Interviewer: What is the target?

Designer: A bacterial toxin of the RelE/StbE family, an mRNA interferase from a type II toxin-antitoxin system. The binder is a nanobody. All structures and binding effects here are computational predictions, with no experimental measurement behind them.

Interviewer: The target sequence is: MKLFRTESFKRDFQSLPKDLQPRAEKAILLLAENPRHPSLRAKKIKGTKDSWEASVTMSHRIVYTLVDDTLILRRIGTHNILKRVPR

The starting nanobody is: QVQLQESGGGLVQAGGSLRLSCAASGSILEIFAMGWYRQAPGKQRELVAHSFPSGSTIYADSVKGRFTISRDNAKNTVYLQMNSLKPEDTAVYYCNALILGSNGLWTFYWGQGTQVTVSS

Predicted starting complex, target first:
Amino acid sequence: MKLFRTESFKRDFQSLPKDLQPRAEKAILLLAENPRHPSLRAKKIKGTKDSWEASVTMSHRIVYTLVDDTLILRRIGTHNILKRVPR
Amino acid sequence: QVQLQESGGGLVQAGGSLRLSCAASGSILEIFAMGWYRQAPGKQRELVAHSFPSGSTIYADSVKGRFTISRDNAKNTVYLQMNSLKPEDTAVYYCNALILGSNGLWTFYWGQGTQVTVSS
């Protein structure tokens, strides 16, 4: 599995509370290892072509797209903010 | 183009210690995560310990307090100090890393594995 971080994702990550960054780092590792890992609770975002969300915490998610064998990390943040992003 | 090389495995009596090392070499622009997984015969591979750029670490519950991960970024090397070893720690230990290569993509790399055997 290959990963690409967008500039939006990098900015979102830097804006996270410091105590959430370790959990986000763990979620990124799990995505790279196996995006189907049960703890990620990955699900496709309805109304989008190929956007998915994976859990970081109960309140925070990673939005990504899968293109061939590459996961493109798009956004990270609260669920409400992420619903306004995907194409 | 990137290689992970483990060392430090072997046979040790219960209660003993071992120190594993893993060095990354090749076309490396950035290492996001480096750490260790293990697989015992007939079992699924499991996370042991991992380190991240924030300085955070994670450990499997079964090794907390006994194992310590550390990282030397100048040498692209991760270490696993294993103390108070138990027979249930017997497994092949794999180094693993998420690395930004010269192709601009982050790729997940695995070492060849090193056997750790703990006799009672």

Numbering each chain sequentially, where is the site?

Designer: It spans the target's N-terminal residues Met1 to Arg5, nearby Thr70, and a helical face from Pro22 to Glu33. There, hydrophobic Ile28, Leu29 and Ala32 lie among charged Glu25, Lys26 and Glu33. Each trial modifies the best design so far, called the parent.

Interviewer: Following F52V+L98Q, how does the binder compare with the parent?

Designer: It is predicted to bind far worse. In the parent, Phe52 in CDR2 rests against the target's Glu25, Lys26 and Leu29, and Leu98 in CDR3 meets its Ala32. The variant cannot be placed reliably. Losing hydrophobic surface may be the cause, but neither substitution can be singled out.

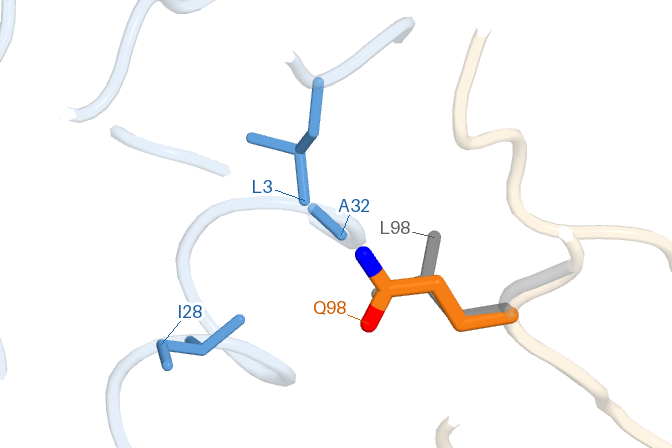
L98Q, overlaid on the parent's pose near target Leu3, Ile28 and Ala32, with the old side chain gray, the new orange and target residues blue. Only one of the repeated predictions is pictured each time, with dashes for its possible hydrogen bonds; a bond that most other predictions lack is treated as absent in the text.

Interviewer: Is binding diminished in the F52I+L105F variant?

Designer: Yes, the prediction is weaker binding. Ile52 touches the target's Pro22 and Glu25 but leaves Lys26 and Leu29, and the binder's Ser56 loses its hydrogen bond to Glu25. In CDR3, Phe105 extends leucine's contact with target Phe4 to Lys2 and Thr70. Which substitution costs more is unclear.

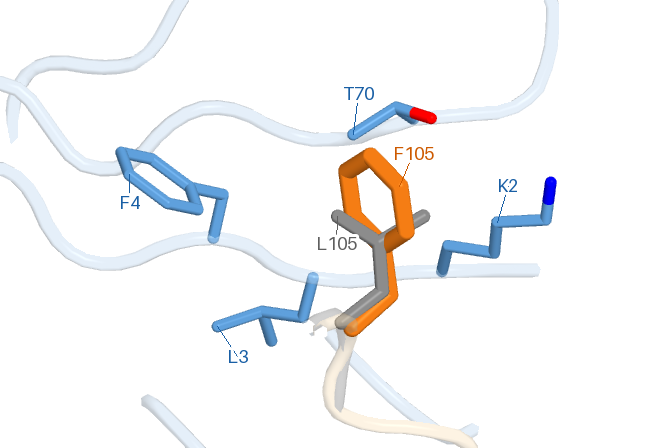
L105F beside target Lys2, Leu3, Phe4 and Thr70.

Interviewer: How would you evaluate L105Y?

Designer: It probably matches the parent. Tyrosine also reaches beyond the target's Phe4 to Lys2 and Thr70, but covering more of this surface brings no evident benefit. Leu105 stays.

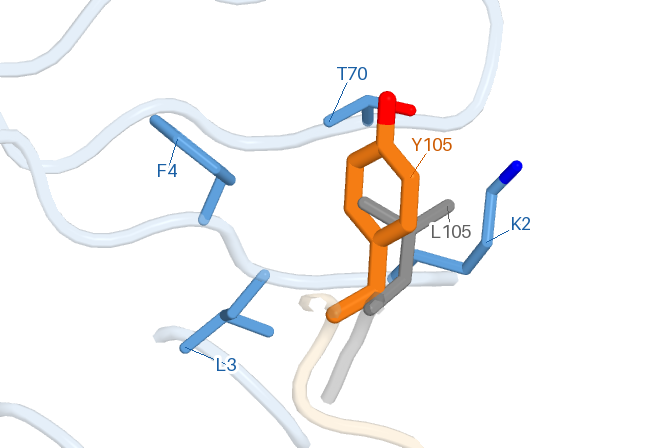
L105Y with target Lys2, Leu3, Phe4 and Thr70.

Interviewer: How does binding compare after I58N?

Designer: It is predicted to be comparable. Both side chains at this CDR2 position lie against the target's Lys26. Lysine offers a hydrocarbon stem and a charged tip, which may explain why either kind of neighbor is tolerated. The parent is unchanged.

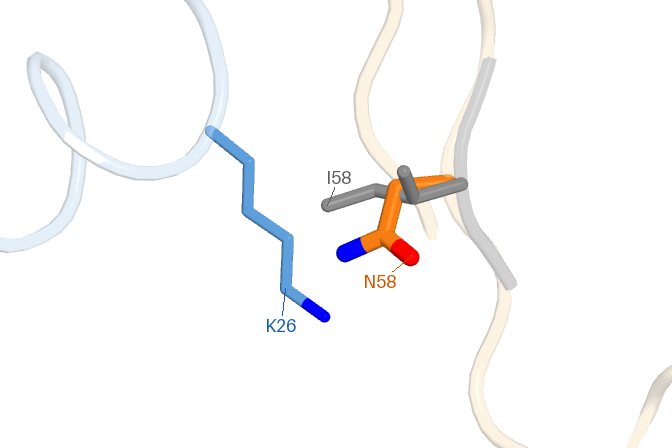
I58N next to target Lys26.

Interviewer: Does H50W+F52Y diminish binding?

Designer: Yes, greatly, in the prediction. Trp50 in CDR2 still meets the target's Leu29, and Tyr52 retains phenylalanine's partners, while the binder's Ser56 loses its hydrogen bond to Glu25. Enlarging both side chains may crowd the helix, though the contacts hardly explain so large a drop.

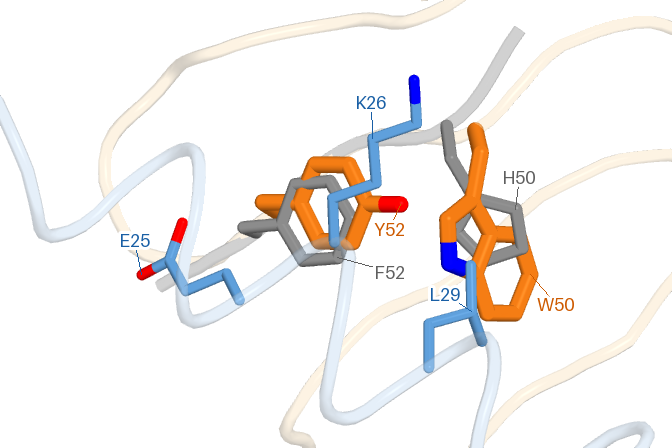
H50W+F52Y facing target Glu25, Lys26 and Leu29.

Interviewer: What is your assessment of F52L?

Designer: It probably performs like the parent. Leu52 keeps only the target's Glu25, which the binder's Pro53 now also presses against, and the Ser56 hydrogen bond disappears. So neither that bond nor the aromatic ring appears indispensable. With no gain, Phe52 stays.

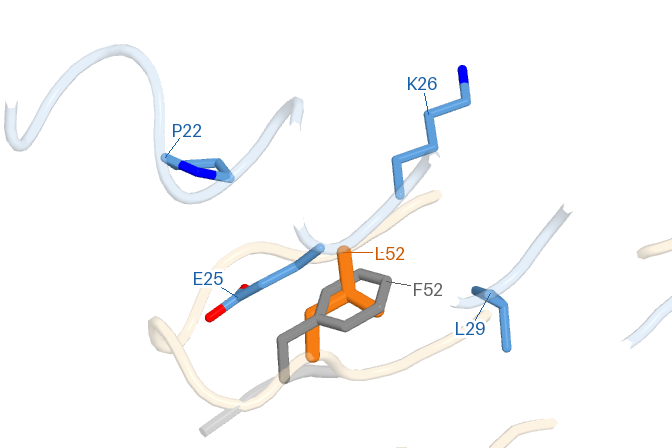
F52L near target Pro22, Glu25, Lys26 and Leu29.

Interviewer: Following P53I, how does the binder compare?

Designer: It is predicted to bind better and becomes the parent. Both proline and isoleucine merely graze the target's Glu25, and the binder's Ser54 loses its backbone hydrogen bond to that residue, so contacts don't explain the gain. Removing proline's backbone constraint might let CDR2 settle more favorably.

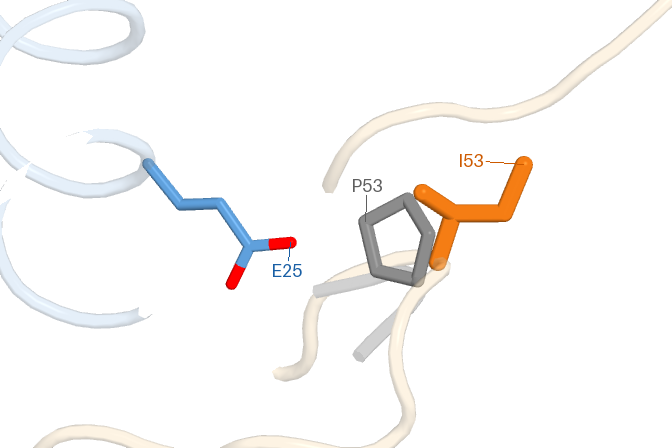
P53I beside target Glu25.

Interviewer: Is binding diminished by L105Y on this parent?

Designer: No, it is predicted to be undiminished, though no better. Leu105 here already touches the target's Lys2 and Phe4, so tyrosine adds only Thr70. It is not carried forward.

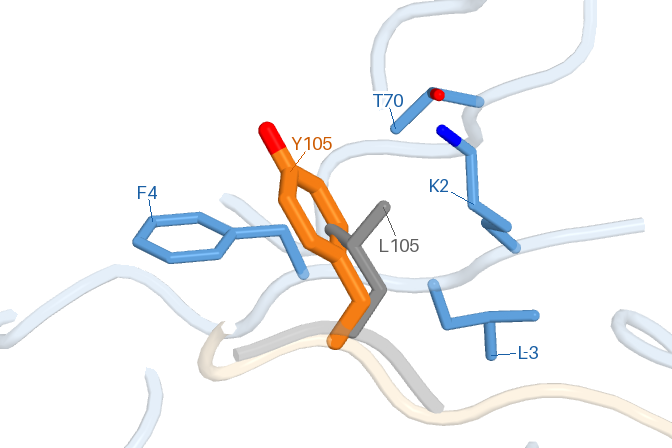
L105Y near target Lys2, Leu3, Phe4 and Thr70.

Interviewer: How do you rate F52Y+L105A?

Designer: It probably underperforms the parent. Tyr52 keeps phenylalanine's helix contacts, and Ala105 still reaches the target's Lys2 and Phe4. Elsewhere in the binder, Leu98 gains target Leu29, but Ser56 loses its bond to Glu25 and Phe108 leaves Ala32. Either the added hydroxyl or alanine's smaller surface could be responsible.

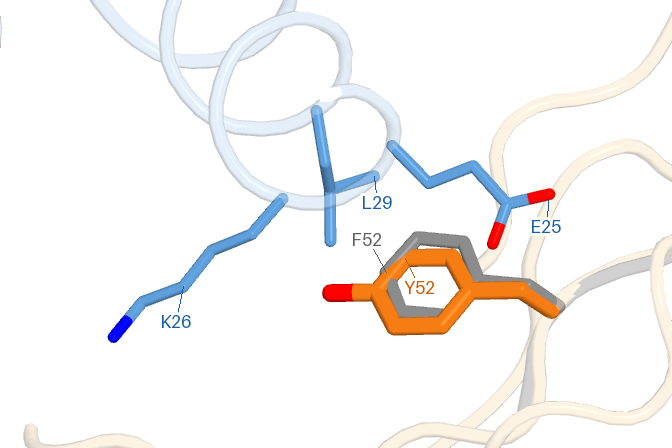
F52Y against target Glu25, Lys26 and Leu29.

Interviewer: How does F52G+L98I compare with the parent?

Designer: Predicted binding is far worse. Gly52 only brushes the target's Glu25 and Leu29, while Ile98 gives up Ala32 and scarcely reaches Leu29. The binder's His50 and Phe108 also leave Leu29, as its Phe32 and Ala33 move in. This suggests disrupted packing around that leucine, to which both substitutions may contribute.

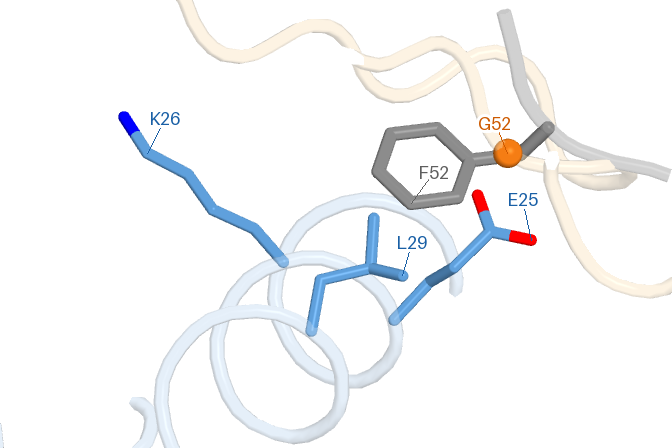
F52G with target Glu25, Lys26 and Leu29.

Interviewer: Is binding diminished in the W106E variant?

Designer: No, it is expected to hold about level. Trp106 in CDR3 lies against the target's Leu3, Arg5 and Ile28. Glutamate exchanges that packing for a salt bridge with Arg5 and preserves the backbone hydrogen bond with Leu3. The binder's Phe32 also meets Arg5. The trade seems even, and the parent stands.

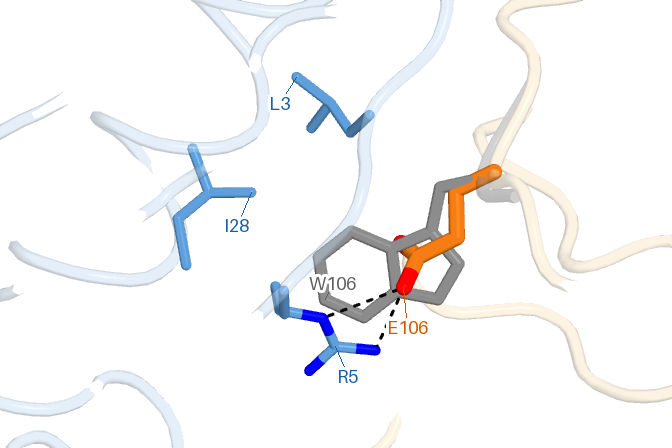
W106E near target Leu3, Arg5 and Ile28.

Interviewer: How would you evaluate I58N+W106E?

Designer: It probably outperforms the parent, and both substitutions are carried forward. Asn58 stays against the target's Lys26, while Glu106 again pairs with Arg5 and keeps the backbone bond to Leu3. In the binder's framework, Trp110 gains contact with target Glu33 as Tyr37 loses its hydrogen bond there. Each substitution looked neutral alone, so the gain may depend on their combination.

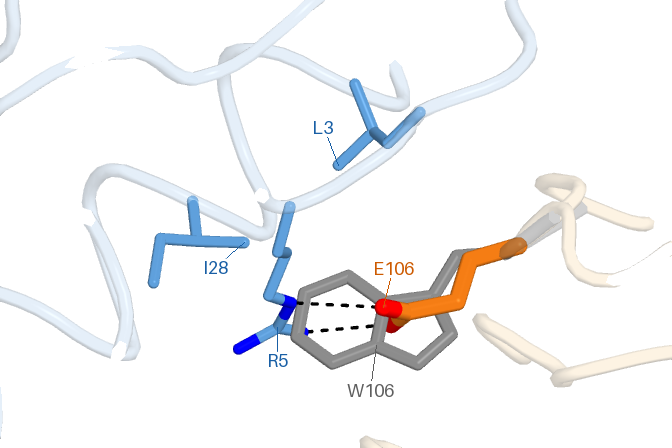
W106E with target Leu3, Arg5 and Ile28.

Interviewer: With L105Y in this background, how does binding compare?

Designer: It is predicted to be similar. Tyrosine adds the target's Lys2 and Thr70 to Phe4. The binder's Glu106 gains side-chain contact with Leu3, but its Phe108 loses a backbone hydrogen bond with target Met1. Leucine remains.

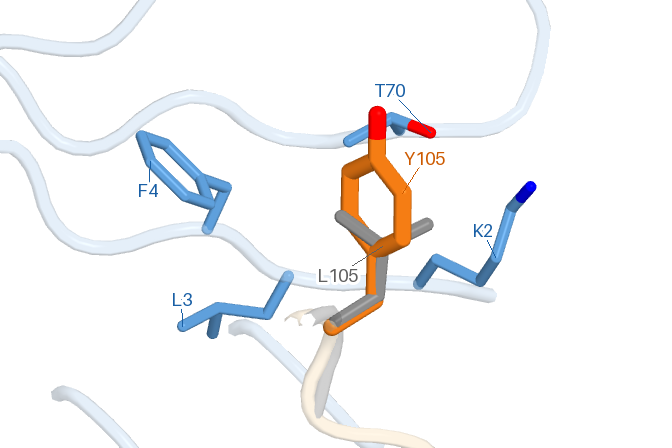
L105Y alongside target Lys2, Leu3, Phe4 and Thr70.

Interviewer: Does L98A+F108D diminish binding?

Designer: Yes, severely, by prediction. The parent's Leu98 touches target Ala32, and its Phe108 in CDR3 covers Leu29, Ala32 and Glu33. No dependable arrangement emerges for the variant. Plausibly, the pair strips away hydrophobic cover while bringing a negative charge near Glu33, but their effects cannot be separated.

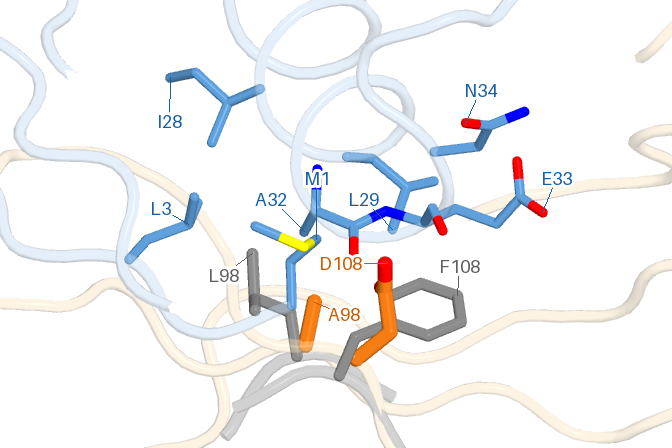
L98A+F108D, overlaid on the parent's pose near target Met1, Leu3, Ile28, Leu29, Ala32, Glu33 and Asn34.

Interviewer: What is your assessment of N58Y+F108L?

Designer: It probably outperforms the parent, and replaces it. Tyr58 lies against the target's Lys26, where a ring could cover more of the lysine stem. Leu108 keeps Ala32 and Glu33, giving up Leu29 and the Met1 backbone bond. The binder's Ser54 regains its backbone bond to Glu25 and its Glu106 nestles against Leu3 and Arg5, while its Phe32 leaves Glu25 and Ile28. Neither substitution can be credited alone.

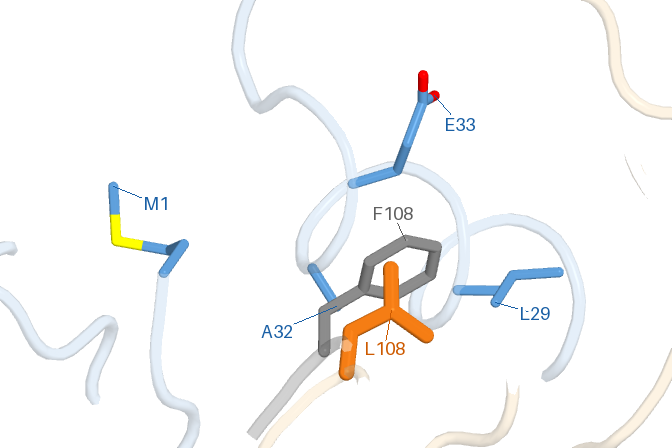
F108L near target Met1, Leu29, Ala32 and Glu33.

Interviewer: Following L105Y on that parent, how does the binder compare?

Designer: Predicted binding is again comparable. Tyrosine spreads from the target's Phe4 onto Lys2 and Thr70 without apparent advantage, so Leu105 is retained.

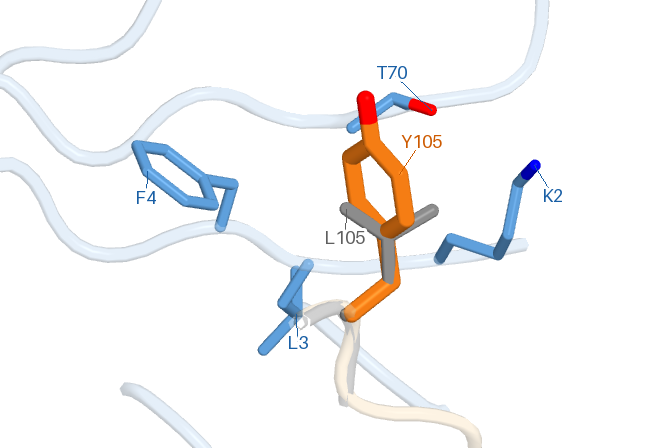
L105Y by target Lys2, Leu3, Phe4 and Thr70.

Interviewer: Which design is best overall?

Designer: The one carrying P53I+I58Y+W106E+F108L relative to the start. It is predicted to bind far better, with a confidently modelled interface. Its sequence is: QVQLQESGGGLVQAGGSLRLSCAASGSILEIFAMGWYRQAPGKQRELVAHSFISGSTYYADSVKGRFTISRDNAKNTVYLQMNSLKPEDTAVYYCNALILGSNGLETLYWGQGTQVTVSS

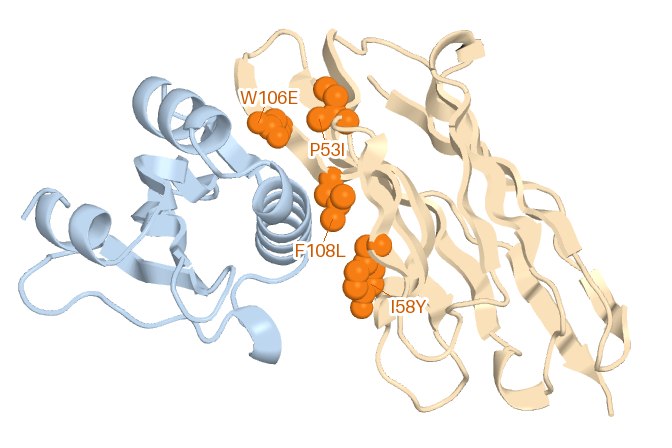
The final complex, target pale blue and binder pale orange, with side chains that differ from the start as orange spheres.

Interviewer: What does this target want from a binder?

Designer: The predictions favor hydrophobic cover on the helix, with polar partners around it. The binder's Leu47, His50 and Phe52 surround target Leu29, and leucine is also tolerated at 52. Its Tyr58 lies along Lys26, and its Ser54 and Ser56 hydrogen-bond to Glu25. At binder position 53, isoleucine is preferred to proline.

Further along, the binder's Leu108 covers target Ala32 and Glu33, while framework Tyr37 and Trp110 flank Glu33 and Arg45 forms a salt bridge with it. On the target's strand, binder Leu98 meets Leu3, Leu105 meets Phe4, and Phe32 meets Arg5. Binder position 106 supplies a backbone bond to Leu3, and glutamate there pairs with Arg5, paying off in combination. Tyrosine at 105 offers no predicted gain.

The predictions discourage shrinking binder position 52 while altering Leu98, enlarging 50 and 52 together, and combining a small residue at 98 with an acid at 108. Isoleucine or tyrosine at 52 also appears only in designs predicted to be weaker. These warnings all come from paired substitutions, so they apply most firmly to the pairs.